An arginine on a helix, next to a patch of small nonpolar side chains, was the most distinctive residue of the site examined here on a thymidine kinase from Planctomycetota. The binder was a helical miniprotein of 66 residues. All structures and outcomes came from a predictive model, not from measurement, and real binding may differ.

Target sequence: MTLSKPEQSRLVVIHGPMFAGKSTEIVRRVGEARTRGAHVLVVKPERDTRYAADAVVTHAGERIEAANARVAADILPLVAREVPQPALVVIDEIHFFASDAVAPIHALLARGISVVVAGCDIDHFGEIFAPFDALLPRADERVHKQGVCARCGAPSTHSERLVPATDRIIIGGAAEFIATCAACFRPSRR

Starting binder sequence: MTERERLAERFAEFLLRAYREFGDDQDRFMEAFLEAGRGLNDDEYVLYALFYLDVADLFRERRARR

A model of the two together, with the target as the first chain:
Amino acid sequence: MTLSKPEQSRLVVIHGPMFAGKSTEIVRRVGEARTRGAHVLVVKPERDTRYAADAVVTHAGERIEAANARVAADILPLVAREVPQPALVVIDEIHFFASDAVAPIHALLARGISVVVAGCDIDHFGEIFAPFDALLPRADERVHKQGVCARCGAPSTHSERLVPATDRIIIGGAAEFIATCAACFRPSRR
Amino acid sequence: MTERERLAERFAEFLLRAYREFGDDQDRFMEAFLEAGRGLNDDEYVLYALFYLDVADLFRERRARR
Repeated sequence: MTLSKPEQSRLVVIHGPMFAGKSTEIVRRVGEARTRGAHVLVVKPERDTRYAADAVVTHAGERIEAANARVAADILPLVAREVPQPALVVIDEIHFFASDAVAPIHALLARGISVVVAGCDIDHFGEIFAPFDALLPRADERVHKQGVCARCGAPSTHSERLVPATDRIIIGGAAEFIATCAACFRPSRR
Repeated sequence: MTERERLAERFAEFLLRAYREFGDDQDRFMEAFLEAGRGLNDDEYVLYALFYLDVADLFRERRARR
């Protein structure tokens, strides 16, 4: 048996490398939804405290409050606690949850809750991040955010790690990563 | 009977047992319910999650009446 989402709920996938303005897109969409009177829950991974412990913060310093999820399984309880139930759930840095986020997102959509996810779709080895392999084909809207390649100035698509690492999910900022286009990208070695 | 109906019966049985154990302690009830959903495959998880959110709505309505 395969469950389908109600026709009115939508999945939006915001994807692209670090430093590409994904958080700005989140803040814009959350603001628009709240202006229309929708109740919005914003979720981020607890592990990501680079900018703020309890907020999504843009490059320009704009902020919105966010609830922390340690693991994907925390998403449902966060939604259940909201009064009223959210019309929209926004999940930043979705790649931190990997494939474990896929089923909760589908459940929210099946409930009639719209979902916006954002994150890095390509890891520092140059391979697609889960959950993007499962989410992108099913998205009602795909938003590819691109910044500027640090080497040539073309639109960026990749996040290149400047120091050795073997894990796919690594917390870091401008000291450890640069954004590049595909041509300039130098993948990490395993 | 459909797979959805079979899962609903399973979770209804769990719900009755947990309600007797925890009563109106919503937080403990919802924790126990969430634990009972561990280990489900993706299709089962979606059905369980819809039921979980329905139960959450019930507790919201009960709180609003108090």

That arginine, target R111, initially formed salt bridges with binder D54 and D57. Their helix, the binder's third, also laid Y45, V46, L50, Y52 and L53 across the target helices spanning A73–R81 and A103–R111, while its R60 reached the adjoining E82–Q85 loop. Substitutions were made in the binder, and each mutant was compared with the reference, meaning the best design up to that point.

The mutant Y45->R + A49->V + R60->L scored far below the starting design. In the reference, Y45 and A49 lay against target L76, Y45 also covered A103 and P104, and R60 hydrogen-bonded to the backbone of V79, A80 and E82. Arginine would bring charge to a nonpolar patch, valine would add bulk, and leucine's side chain cannot form hydrogen bonds. The mutant could not be placed reliably, so these explanations remained inferences.

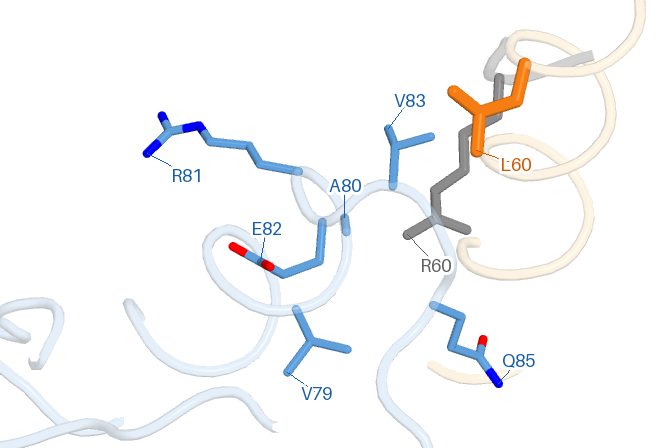
R60->L near target V79, A80, E82 and Q85, with the mutant overlaid on the reference pose; old side chains are gray, new ones orange and target residues blue. Throughout, dashed lines are the polar contacts of just the one model drawn; the text goes by what most predictions agree on, which may be fewer bonds.

D43->R + D54->N + R60->L was much less likely to bind, by the model. Binder D43 had no lasting contact, but D54->N removed a charge paired with target R111, and R60->L again removed the group bonding to the target backbone. No dependable pose emerged, and the cost could not be assigned to one substitution.

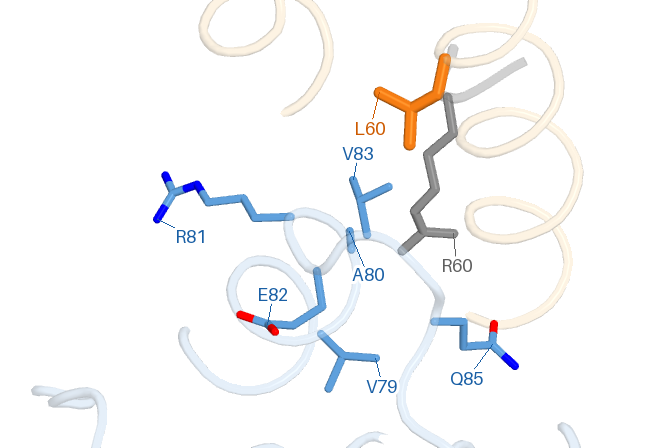
R60->L in this mutant, superimposed on the reference pose beside target V79–V83 and Q85.

R4->E left the modelled interaction essentially unchanged and was not kept. This position, in the binder's first helix, made no persistent target contact with either charge.

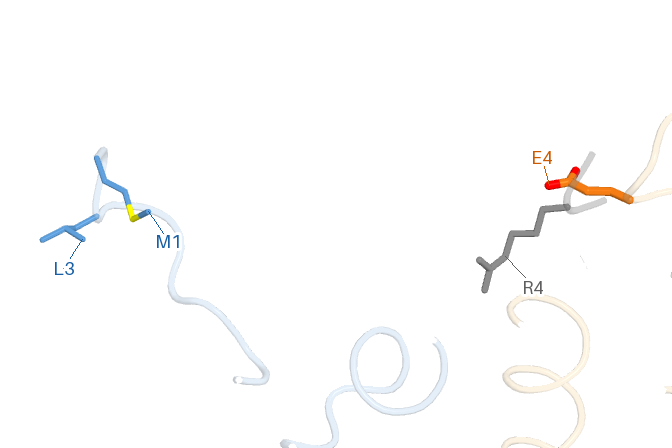
R4->E, shown with target M1 and L3.

With M30->I, the modelled interaction became stronger. Methionine at this position in the second helix had not engaged the target consistently, whereas isoleucine rested against target P77 and R81. Nearby, binder D27 gained a salt bridge to R81, F33 met P77, and L34 moved from P77 to A73, although A49 and L53 lost touch with L76. The stiffer, branched side chain may have helped seat the second helix against the target. This mutant became the reference.

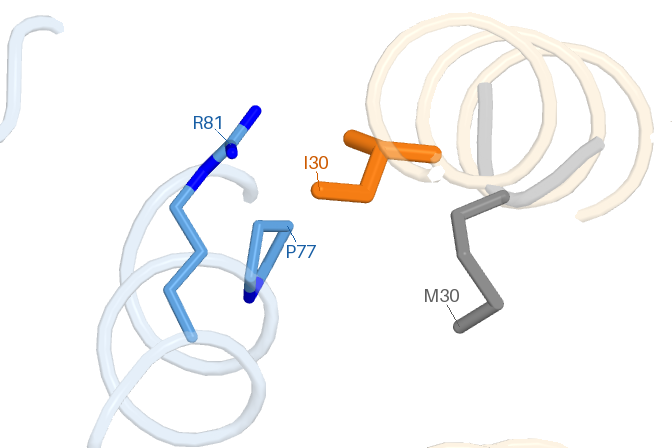
M30->I beside target P77 and R81.

Q26->R was expected to reduce affinity sharply. Glutamine had grazed target A80 and R81, and arginine only brushed R81. Binder I30 lost its packing on R81, and binder R63 lost a hydrogen bond to that residue's backbone. Repulsion between the new positive charge and R81 was a plausible cause.

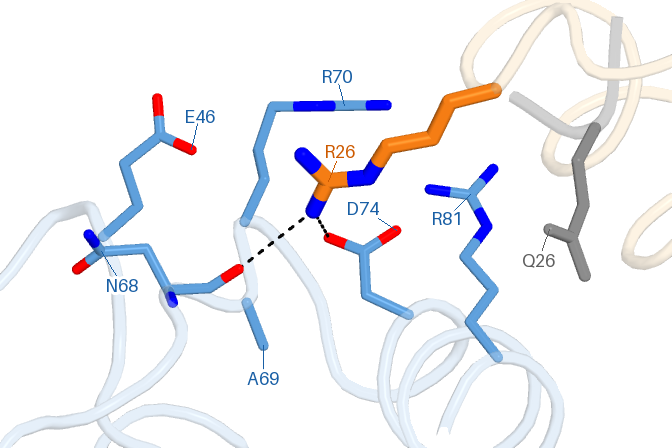
Q26->R, with the reference binder overlaid on the mutant pose, among target E46, N68, A69, R70, D74 and R81.

For L53->M + R60->D + R63->A, the modelled interaction was far weaker. M53 still lay against target R111 but lacked the backbone hydrogen bond made by L53. D60 touched V83 in place of arginine's bonds to the V79, A80 and E82 backbone, A63 gave up the bond to R81, and binder A56 left A80. Aspartate is short and offers carbonyl oxygens no hydrogen-bond donor, which may have outweighed relief of the like-charge proximity between R60 and R111.

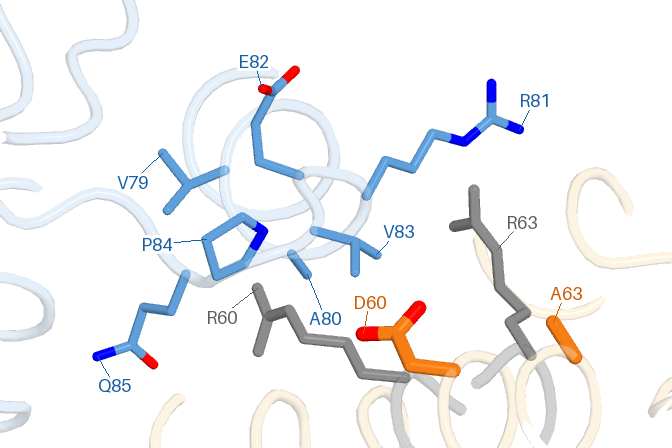
R60->D and R63->A along target residues V79–Q85.

D27->Y + L34->N + D42->E also scored far below the reference. Tyrosine abolished the salt bridge to target R81, and polar N34 only skimmed A73 and P77, where leucine had sat firmly on A73. The longer E42 retained contact with A103 and added a hydrogen bond to H106 and a salt bridge to R138. These gains apparently did not offset the losses on the second helix, or the parting of binder V46 from A103, Y52 from L76 and R63 from R81.

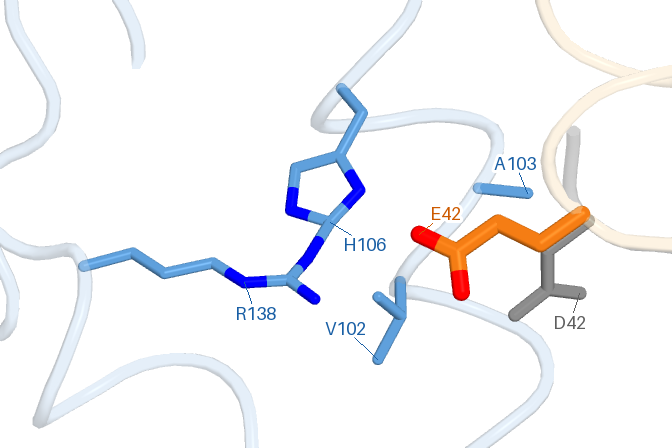
D42->E with target V102, A103, H106 and R138.

The model rated V46->P much less likely to bind. Valine had fitted against target A103 and A107, while the mutant had no trustworthy placement. Proline lacks the amide hydrogen needed within a helix and probably distorted the binder's main contact helix.

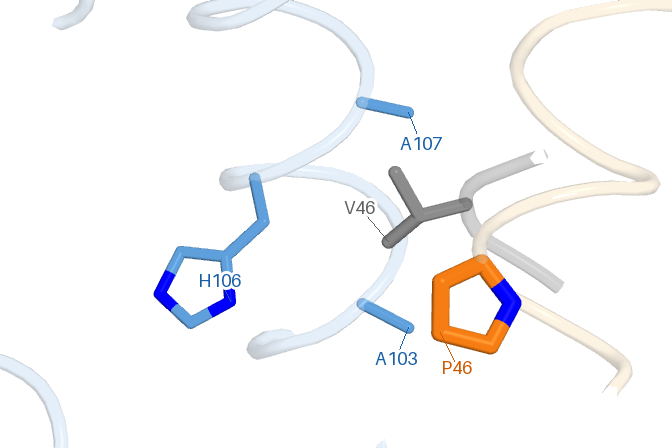
V46->P near target A103, H106 and A107.

A large drop in affinity was predicted for A56->W + D57->Y + R60->L. Tryptophan introduced bulk where alanine had sat close to target A80, tyrosine removed a charge paired with R111, and leucine could not reproduce the backbone bonds of R60. The complex was too uncertain to reveal new contacts, and any of these changes could have contributed.

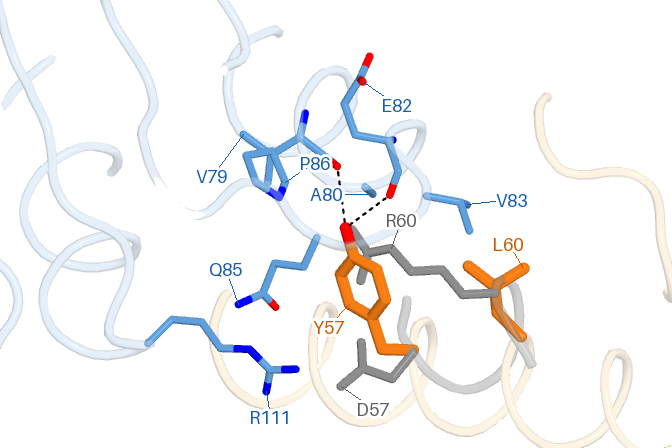
R60->L and D57->Y with target V79, A80, E82, Q85 and R111.

R4->E + Q26->E + Y52->F scored above the reference. E26 formed a salt bridge with target R81, which glutamine had only grazed, although binder R63 lost its bond to the R81 backbone. F52 preserved tyrosine's packing on L76, P77 and A80, suggesting that this nonpolar surface did not need the hydroxyl. E4 remained out of contact and had been neutral alone. The salt bridge was the likeliest source of the gain, but the effects at 26 and 52 were not separated. All three substitutions were carried into the new reference.

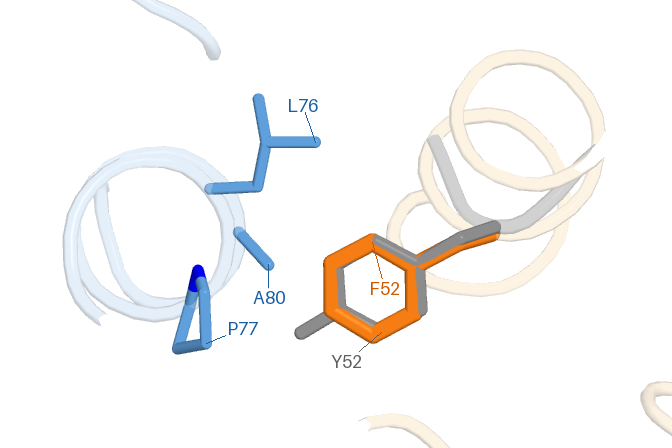
Y52->F against target L76, P77 and A80.

Y45->P greatly weakened the modelled interaction. The tyrosine ring had spanned target L76, A103 and P104, but proline reached only A103. Binder L50 and L53 picked up A107, and L53 also met L76, while I30, F33 and L34 lost contacts with R81, P77 and A73, respectively. Loss of the ring and strain in the helix may together have shifted the binder.

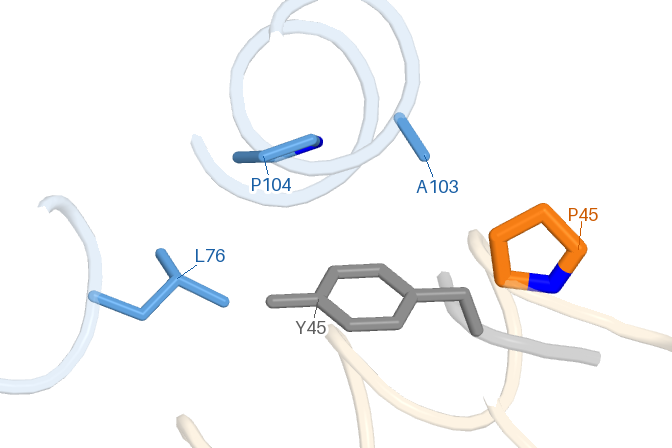
Y45->P with target L76, A103 and P104.

L34->G was expected to reduce affinity substantially. Leucine had covered target A73 and P77, and glycine kept no stable contact. Together with the earlier asparagine-containing mutant, this suggested a need for nonpolar bulk here, though glycine may also have destabilized the second helix.

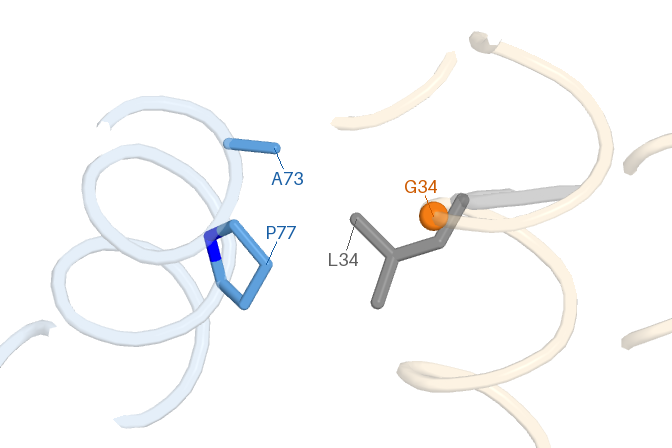
L34->G opposite target A73 and P77.

After E26->D, the design was less likely to bind, by the model. The charge was preserved, yet the salt bridge to target R81 dwindled to a marginal contact. Aspartate is one methylene shorter than glutamate, so reach appeared to matter as well as charge.

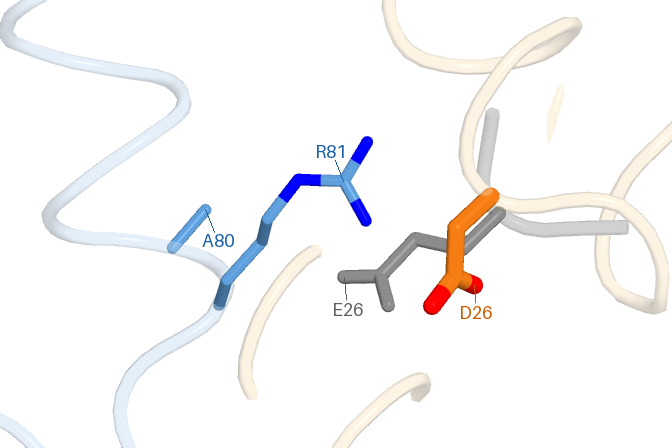
E26->D beside target A80 and R81.

L50->N + F52->W + R60->N fell far below the reference. N50 exchanged leucine's packing on target A110 and R111 for a backbone hydrogen bond with R111, while binder L53 lost its own. W52 touched the same residues as phenylalanine. N60 bonded to the A80 backbone and touched V83 but no longer reached V79, E82 or Q85. Binder I30 and V46 also lost contacts with R81 and A103, respectively. The shorter reach at 60 and reduced nonpolar contact at 50 were plausible causes, and the effect of tryptophan was unresolved.

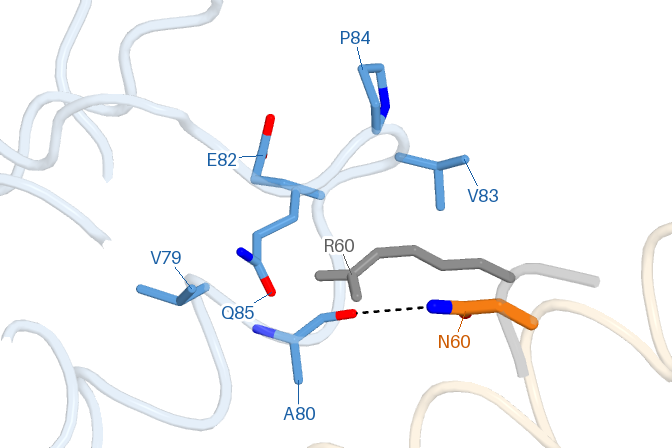
R60->N with target V79, A80 and E82–Q85.

The modelled interaction became much weaker with E26->R. Arginine lay against target R81 and hydrogen-bonded to its backbone, but the salt bridge was gone. As with Q26->R, placing like charges together seemed costly, even when new contacts formed.

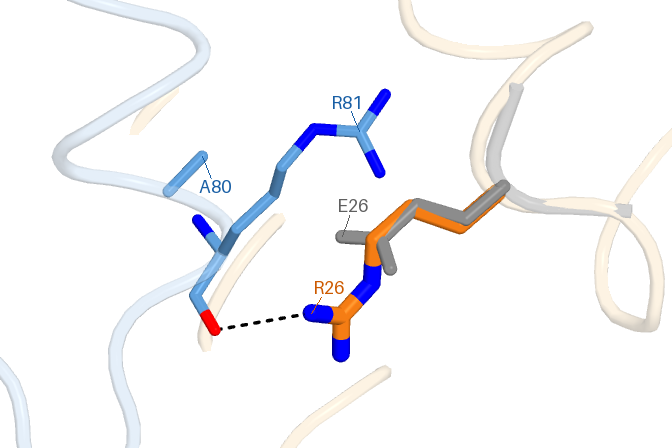
E26->R next to target A80 and R81.

L50->M was predicted to reduce affinity. Methionine kept leucine's contact with target A110 but not with R111, and binder L53 lost its backbone hydrogen bond to R111. Binder R60 no longer lay close to R111, but easing that repulsion was apparently not enough. Branched leucine probably fitted this spot better than a flexible, linear chain.

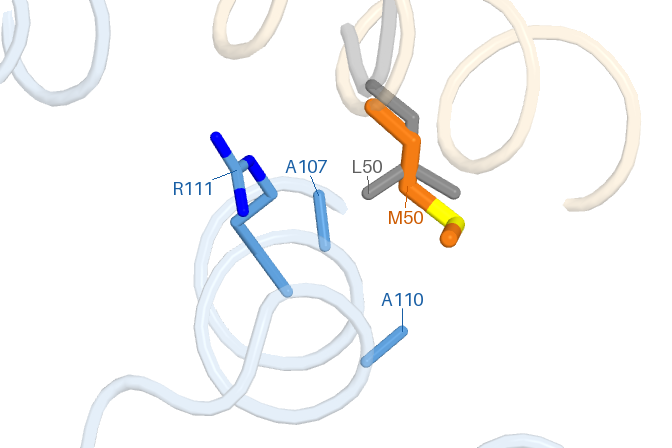
L50->M with target A107, A110 and R111.

The best design overall was the reference carrying R4->E + Q26->E + M30->I + Y52->F. It scored far above the starting design, and its interface was predicted with confidence.

Final binder sequence: MTEEERLAERFAEFLLRAYREFGDDEDRFIEAFLEAGRGLNDDEYVLYALFFLDVADLFRERRARR

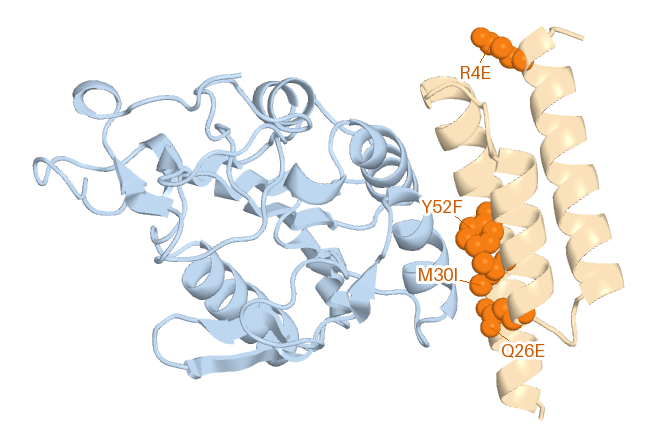
The final complex, with the target in pale blue, the binder in pale orange and the substituted side chains as orange spheres.

The predictions favored a binder that covered the target's nonpolar patch and met its arginines with acidic side chains. Target R81 paired with binder E26 and D27, with the longer glutamate preferred over aspartate at 26, and target R111 paired with D54 and D57. Between them, the model favored branched nonpolar residues: I30 and L34 over target P77 and A73, V46 on A103 and A107, and L50 and L53 at R111. Aromatic rings at 33, 45 and 52 completed the cover around target L76 and P77, with the small A56 against A80. A long hydrogen-bond donor, R60, appeared to suit the target backbone at V79, A80 and E82. Every mutant lacking it did much worse, although it was never replaced alone, nor were the aspartates at 27, 54 and 57. The predictions disfavored positive charge facing R81, proline at 45 or 46, and the loss of leucine at 34 or 50.